# Minibinder replacements against a Bradyrhizobium DUF4279 protein

The starting design is a 64-residue minibinder with three helices. It lies across strands and neighbouring loops of a DUF4279 domain-containing protein from Bradyrhizobium centrolobii. All structures and binding effects here are computed, so experiments might tell a different story.

Target sequence: MNDASNREVTEQSEAENPEVGTPRRVDIELFIVHPTWEPTEISTALGLEANFAHRVGGPRKTPAGTPLPGNHPDTRWRHCIRCNVRDQWYAGEVMTFVDRLEPHKAFFASLTSTGGRASIIIQFFGDGYLGDELPVATLAKLVDLGVALAIECFADPQS

Starting design: MEENWDNFQEIKYFLDDVIENDGDEEIKELAKEISIDAARKVMKGEDVIPEADPLVDLLHKDDA

Computed backbone of the complex, before any changes:
């Protein structure tokens, strides 16, 4: 299938789009918060490793390891997929990840009913065109799972 | 490199927790500034140091 020839039939639109050949970094993160669960319970239930986690009641520290007063008020668990979207838009990666989570509907129901919450965070890095579409079916799966969608944009300002 | 992205994430996740859980607006503003600066560095391929030392004194002052 030749997408370039289809674009040339459309006389004004996408010619000279500067996005070609420059990969865009997009990260897709599952973020879970729970008042009492252990991070390892989350990893085991989902079959996913945490990129970062802390346990409710555990000691607080800076990234350098400097101790801070107080303890973590809740368990936080994060699994991040690092994408360089050159050949496809970010929506395909999100769709794949949502499909990966769909068999775990009972886990997410238990999470919500016991005071926890979950979100998928799409993190965009850089300038340039970032448009894509999440299909209605994917949005319906997020609603069914009880998982929120969040967006974070880290633009590289050149002003 | 992936090491710089690991360092960025470590800083970002720490600062997200600070922004959500600490009530001091000064701390939140500084945390946001550090996150943005770390993101700019990693996107430019510059070294990202996994530290948030500017916040340490403020976090000790406001912690219960």
């Amino acid at each position: 299938m030749n997408d370039a020839s289809n674009r040339e039939v459309t006389e004004q639109s996408e010619a000279e789009n500067p996005e070609v050949g420059t990969p865009r970094r997009v990260d897709i993160e599952l973020f879970i918060v729970h008042p009492t669960w252990e991070p390892t319970e989350i990893s085991t239930a989902l079959g996913l490793e945490a990129n970062f986690a802390h346990r409710v009641g555990g000691p607080r520290k800076t990234p350098a390891g400097t101790p801070l007063p107080g303890n973590h008020p809740d368990t936080r668990w994060r699994h991040c997929i690092r994408c360089n979207v050159r050949d496809q838009w970010y929506a395909g990666e999100v769709m794949t990840f949502v499909d990966r989570l769909e068999p775990h509907k009972a886990f997410f129901a238990s999470l919500t009913s016991t005071g926890g919450r979950a979100s998928i965070i799409i993190q965009f890095f850089g300038d340039g065109y970032l448009g894509d579409e999440l299909p209605v079916a994917t949005l319906a799966k997020l609603v069914d799972l009880g998982v929120a969608l969040a967006i974070e944009c880290f633009a590289d300002p050149q002003s | 490199m992936e090491e710089n992205w690991d360092n960025f994430q470590e800083i970002k996740y720490f600062l997200d927790d600070v922004i959500e859980n600490d009530g001091d607006e000064e701390i939140k503003e500084l945390a946001k500034e550090i996150s943005i600066d770390a993101a700019r560095k990693v996107m430019k391929g510059e070294d990202v140091i996994p530290e948030a030392d500017p916040l340490v004194d403020l976090l000790h002052k406001d912690d219960a």

Helix 1 makes most of the contacts. Its Trp5 and Phe8 rest on target Phe125, Tyr13 on target Phe52, and Phe14 on the target loop around Pro63, while its acidic residues pair with target Arg76, Arg78 and Arg82. Helix 2 lies against target Phe154, and helix 3 against target Leu68. Each mutant is made from, and compared with, the best design so far, called the parent sequence.

## 1. N21E and D22Y

With N21E and D22Y, predicted binding is about the same. At the end of binder helix 1, Glu21 gains a salt bridge to target Arg60 but sits near the like-charged target Asp74. In the following loop, Tyr22 trades aspartate's salt bridge to that arginine for packing and a hydrogen bond. The changes may offset each other, and neither is kept.

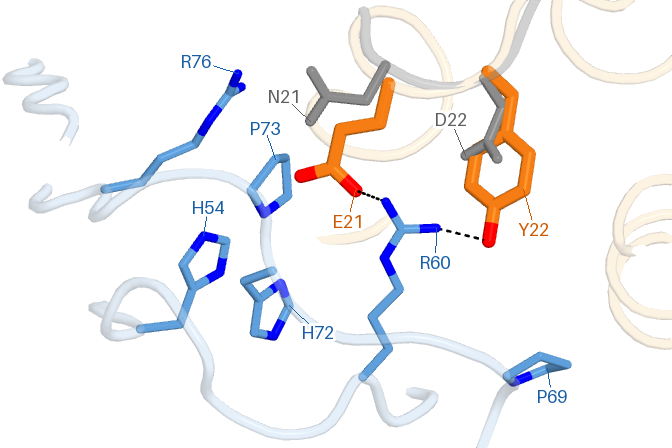
N21E and D22Y near target Arg60, Pro73 and Arg76, with old side chains gray, new ones orange and target residues blue. In every panel, a dashed line is a polar contact in that particular model; a bond that most other predictions lack is treated as absent in the text.

## 2. D6G and Y13Q

The mutant carrying D6G and Y13Q is a poorer predicted binder. Gly6 cannot form the salt bridge to target Arg82, and glycine tends to destabilize helices. Gln13 still reaches target Phe52 and Arg78 but loses tyrosine's contact with target Glu29. The binder also shifts position, and either replacement could be responsible.

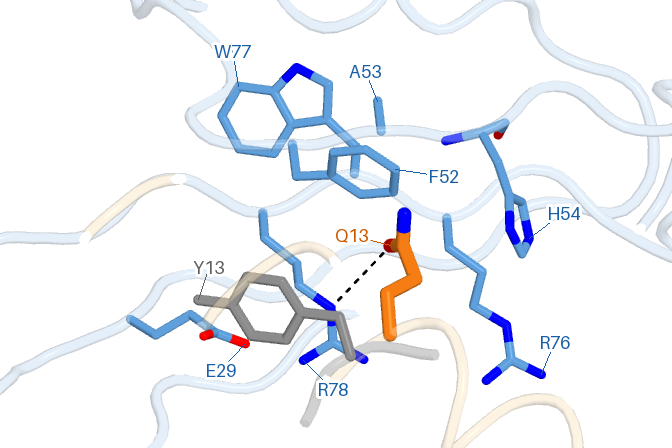
Y13Q with target Glu29, Phe52, His54, Arg76 and Arg78.

## 3. D22Y, K44R and H60Q

Together, D22Y, K44R and H60Q are predicted to be advantageous. Binder Tyr22 again lies against target Arg60. In helix 2, Arg44 forms a salt bridge with target Asp156, which lysine only grazed. In helix 3, Gln60 exchanges histidine's packing on target Leu68 and Pro69 for a hydrogen bond to the target's Pro67 backbone. These polar links plausibly explain the gain, and all three replacements enter the parent sequence.

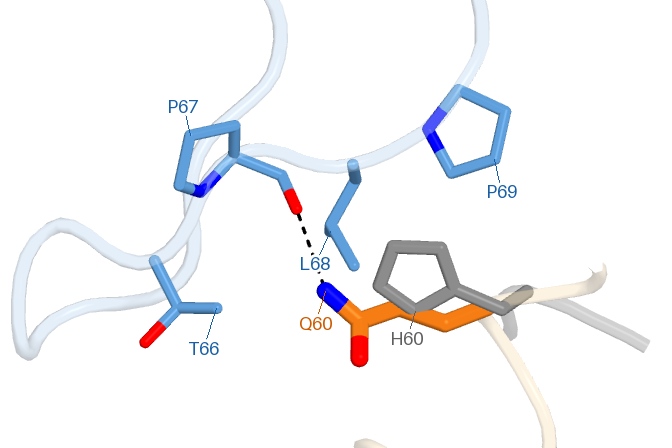
H60Q beside target Thr66, Pro67, Leu68 and Pro69.

## 4. Y13N, D17R, E20N and L59R

Combining Y13N, D17R, E20N and L59R makes predicted binding far weaker. The complex cannot be modelled reliably, so the new contacts are unknown. The binder gives up an aromatic ring, the leucine against target Leu68, and the acids paired with target Arg76. Adding arginines opposite an arginine-rich surface may also cause repulsion.

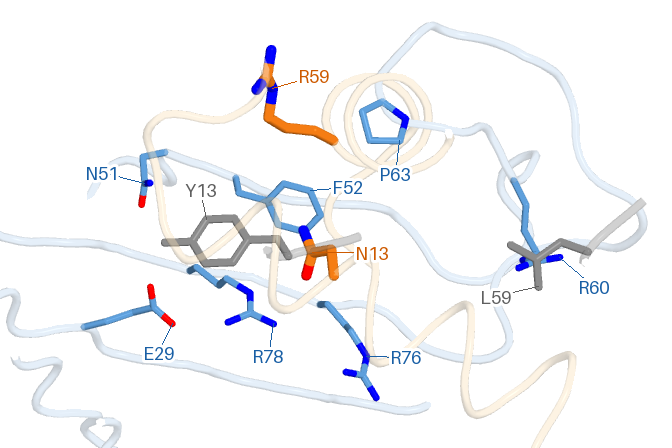
Y13N and L59R, overlaid on the earlier design's pose, with target Glu29, Phe52, Pro63 and Arg78.

## 5. E2D, W5D and Y22M

E2D, W5D and Y22M give a much poorer predicted binder. The shorter Asp2 hardly reaches target Arg82. Asp5 pairs with target Arg25 but abandons tryptophan's packing on target Phe125, while Met22 stays against target Arg60 without a hydrogen bond. The new salt bridge apparently cannot cover these combined losses.

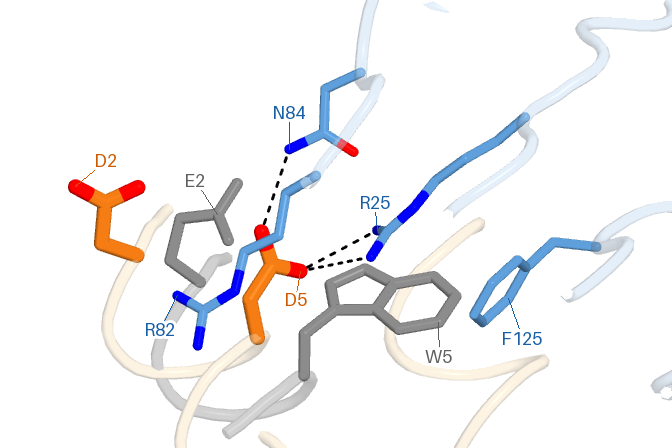
W5D and E2D near target Arg25, Arg82 and Phe125.

## 6. L59R and Q60S

Predicted binding is weaker with L59R and Q60S. Neither new side chain keeps a steady hold on the target, so helix 3 loses its packing on target Leu68 and its hydrogen bond to target Pro67. Arginine is probably a poor match for that nonpolar spot, and serine too short to reach the backbone.

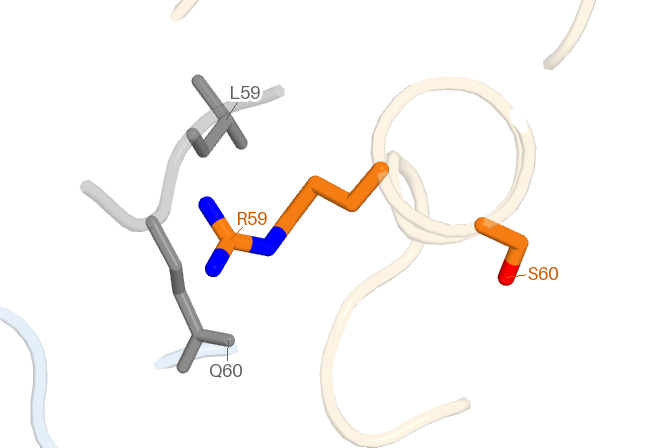
Q60S and L59R, with the old binder overlaid on the new pose and no target residue near enough to draw.

## 7. E2L, E20D, A52V and L59F

The set E2L, E20D, A52V and L59F is predicted to be damaging. Leu2 cannot pair with target Arg82, and Asp20 keeps target Arg76 but loses target Arg117. Binder Val52 adds packing on target Thr62 and Pro63, and Phe59 still meets target Leu68, but the hydrogen bond from binder Gln60 disappears. The lost polar contacts may outweigh the extra packing.

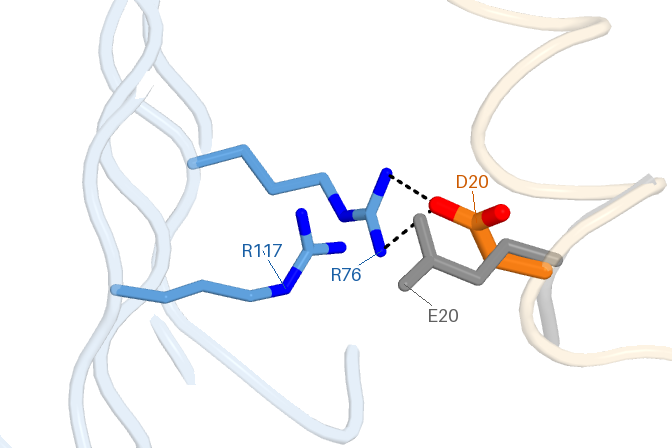
E20D with target Arg76 and Arg117.

## 8. Y13W, E20D, N21E and R40I

With Y13W, E20D, N21E and R40I, predicted binding is stronger. Trp13 retains tyrosine's contacts, including the hydrogen bond to target Glu29, and its larger ring extends to target Asn51 and Cys80. Glu21 pairs with target Arg60 and Arg76, Asp20 holds Arg76 alone, and Ile40 only brushes the target loop at Asp156.

Fuller coverage of the strands by tryptophan is a likely contributor, although no mutant isolates it. All four replacements are carried forward.

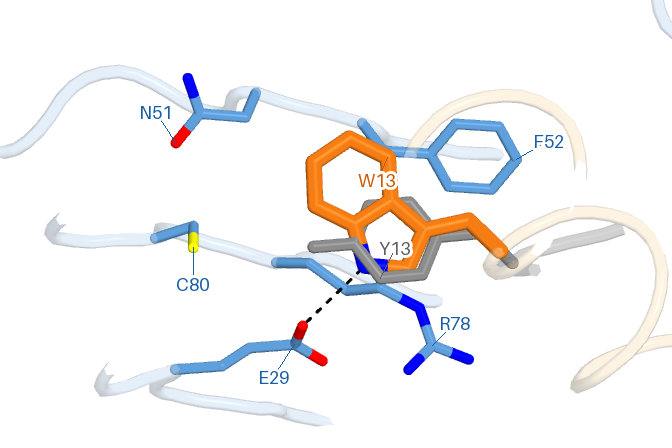
Y13W against target Glu29, Asn51, Phe52, Arg78 and Cys80.

## 9. I11Y and F14L

The I11Y and F14L mutant is a far poorer predicted binder. Phe14 in the parent sequence spans target Thr62, Pro63 and Leu68, whereas Leu14 reaches only Leu68. Tyr11 packs against target Pro63, which isoleucine scarcely met, but this seems no substitute for a ring at position 14.

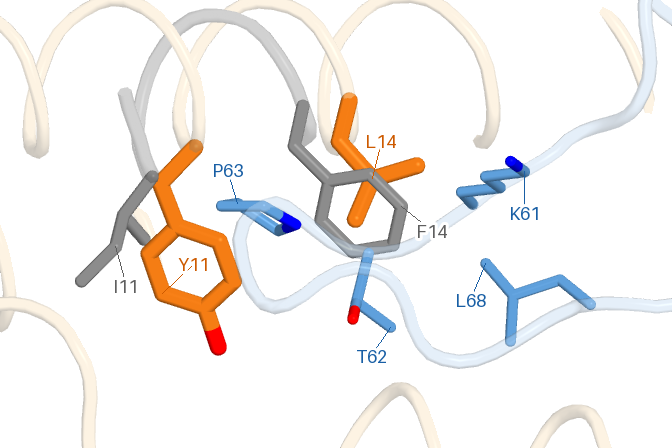
F14L and I11Y beside target Lys61, Thr62, Pro63 and Leu68.

## 10. K12R, E21G, Q60N and D62W

K12R, E21G, Q60N and D62W are predicted to be severely damaging. Arg12 adds a salt bridge to target Glu29 but approaches the positive target Arg78. Gly21 loses all of glutamate's contacts, and the shorter Asn60 no longer bonds to the target's Pro67 backbone. Binder Trp62 finds no stable partner. The losses at 21 and 60 offer a plausible explanation.

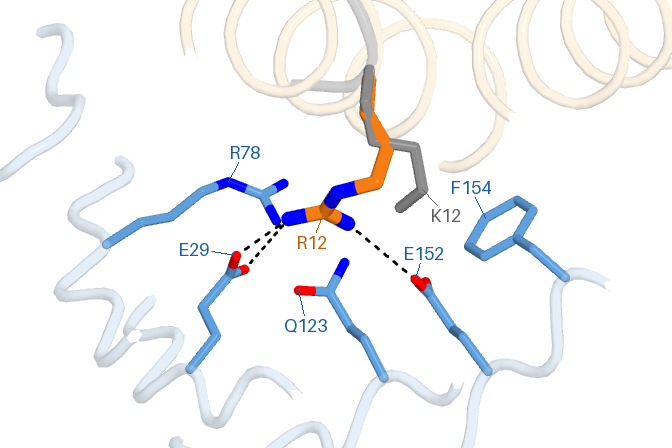
K12R among target Glu29, Arg78, Glu152 and Phe154.

## 11. F8L, F14Y and L59F

Predicted binding is much weaker with F8L, F14Y and L59F. Leu8 still meets target Phe125, Tyr14 keeps phenylalanine's partners and adds target Lys61, and Phe59 touches target Leu68 and Pro69. These contacts do not explain the drop. Indirect effects may matter, since binder Gln60 lets go of the target and binder Glu2 loses its salt bridge.

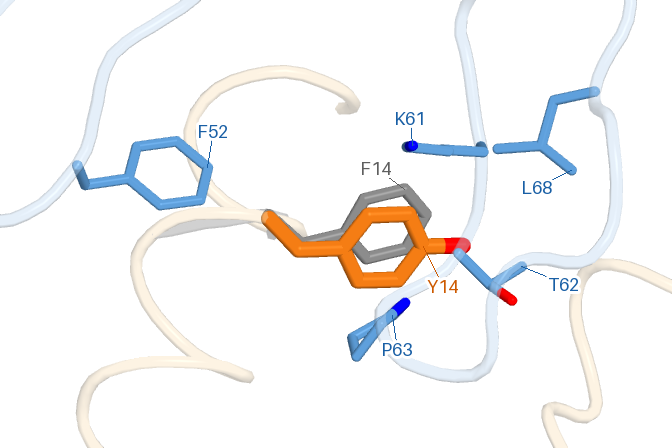
F14Y near target Lys61, Thr62, Pro63 and Leu68.

## 12. E21Q, Y22F and I40V

The mutant with E21Q, Y22F and I40V is a poorer predicted binder. Gln21 hydrogen-bonds to target Arg60 but cannot form glutamate's salt bridges. Phe22 and Val40 sit much as their predecessors do, which points tentatively to the lost charge.

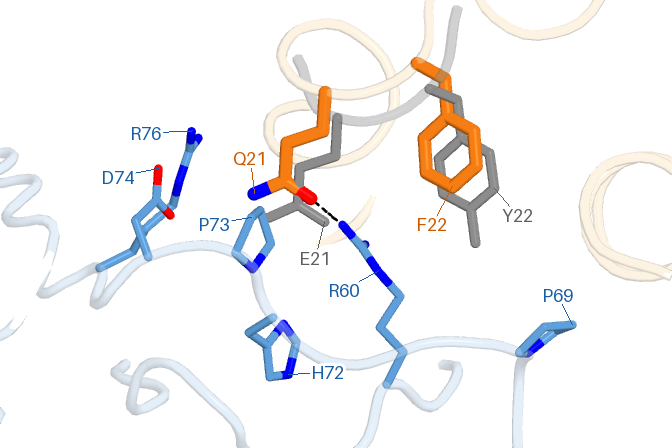
E21Q and Y22F near target Arg60, Pro73, Asp74 and Arg76.

## 13. D17A, P50T and D62E

D17A, P50T and D62E are predicted to be tolerated, with little net change. Ala17 loses the hydrogen bond to target His54 and the salt bridges to target Arg76 and Arg78, so those links appear dispensable here. Binder loop positions 50 and 62 have little contact before or after. The parent sequence stays.

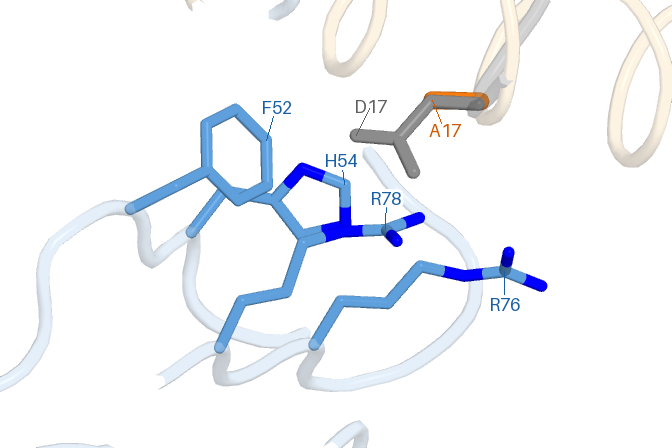
D17A with target Phe52, His54, Arg76 and Arg78.

## 14. R44L and L59Y

R44L with L59Y makes predicted binding far weaker. Leu44 cannot maintain the salt bridge to target Asp156. Tyr59 reaches target Leu68 and Pro69, but neighbouring binder Gln60 loses its hydrogen bond, as it does in both Phe59 mutants. A ring at 59 may displace that neighbour.

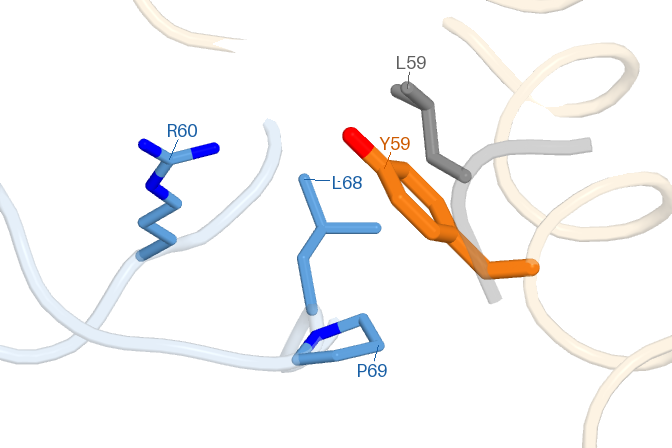
L59Y near target Arg60, Leu68 and Pro69.

## 15. D6Q, W13R, E21S and S35Y

D6Q, W13R, E21S and S35Y yield a much poorer predicted binder. Gln6 releases target Arg82, and Ser21 retains only a hydrogen bond to target Arg60. Arg13 covers less than tryptophan and brings positive charge against target Arg78. In helix 2, Tyr35 gains contacts with target Glu152 and Phe154, apparently too little to compensate.

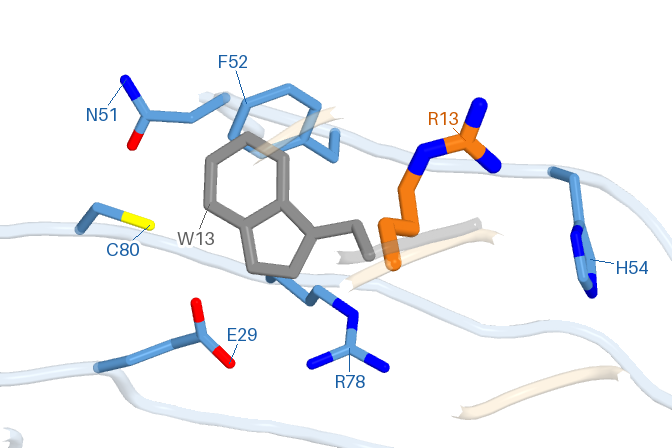
W13R with target Glu29, Asn51, Phe52, Arg78 and Cys80.

## 16. E2A, F8W, E10V and F14M

Together, E2A, F8W, E10V and F14M are predicted to be highly damaging. Ala2 loses target Arg82, and Met14 has no steady hold on the loop that phenylalanine covered. Trp8 keeps target Phe125 and adds target Arg24, while Val10 stays on target Pro63. The binder shifts and its Trp5 loses its usual partners, suggesting that helix 1 is poorly seated.

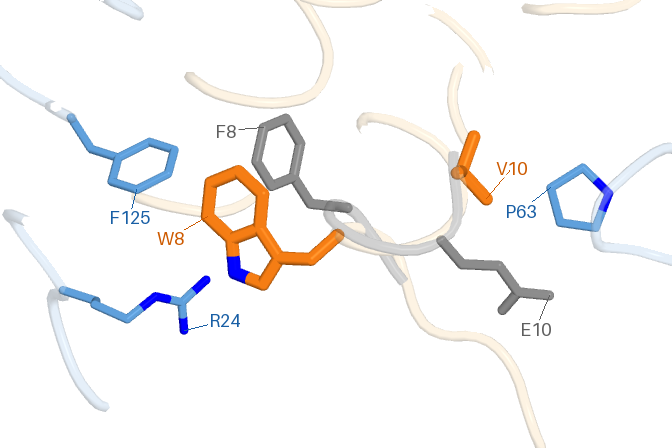
F8W and E10V near target Arg24, Pro63 and Phe125.

## 17. E2F, F14R, D16I and A39R

With E2F, F14R, D16I and A39R, predicted binding is far weaker, and no dependable binding arrangement emerges. The replacements remove the acids paired with target Arg82 and Arg78. They also put charge where binder Phe14 meets the target's Pro63 loop and where small Ala39 meets target Phe154. Any of these could disrupt the fit.

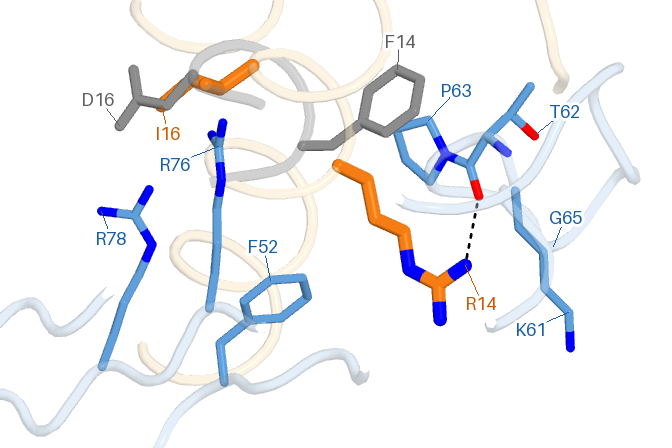
F14R and D16I near target Phe52, Thr62, Pro63, Arg76 and Arg78.

## 18. D17T and D62S

The D17T and D62S mutant is a better predicted binder. Thr17 rests against target His54 without aspartate's polar links, and binder Ser62 remains at the fringe of target Pro69. Binder Gln9 regains a hydrogen bond to target Arg82, while Glu21 loses its pairing with target Arg76. The contacts do not clearly explain the gain. Both replacements are kept.

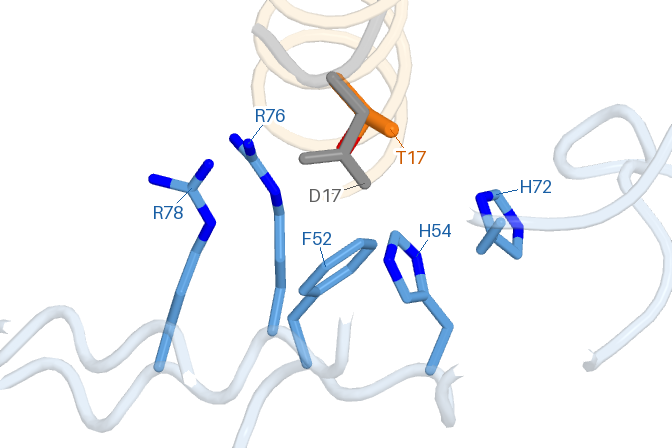
D17T with target Phe52, His54, Arg76 and Arg78.

## The final design

Mutant 18 is the best overall and a far better predicted binder than the start, with a confidently modelled interface. It carries Y13W, D17T, E20D, N21E, D22Y, R40I, K44R, H60Q and D62S.

Final sequence: MEENWDNFQEIKWFLDTVIDEYGDEEIKELAKEISIDAAIKVMRGEDVIPEADPLVDLLQKSDA

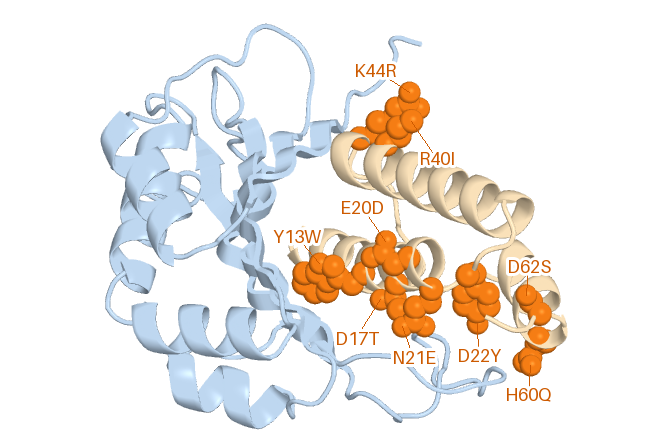
The whole final complex, with the target pale blue, the binder pale orange and side chains that differ from the start as orange spheres.

## What the target wants from a binder

The predictions favor an aromatic face on helix 1: Trp5 and Phe8 on target Phe125, Trp13 across the strands at target Phe52, and Phe14 against the target's Pro63 loop. They also favor acids at binder positions 2, 6, 16, 20 and 21, facing target arginines. Position 17 needs no charge and suits a small residue such as threonine.

Beyond that helix, the favored design places Ala39 and Met43 on target Phe154, Arg44 against target Asp156, and Leu59 on target Leu68, leaving Gln60 free to bond to the target backbone.

The predictions argue against losing the ring at binder position 5 or 13, replacing Phe14 even with tyrosine, adding a ring or charge at 59, shortening Gln60, or placing arginines opposite the target's own. Because every mutant combines replacements, these preferences are inferred from the overall pattern.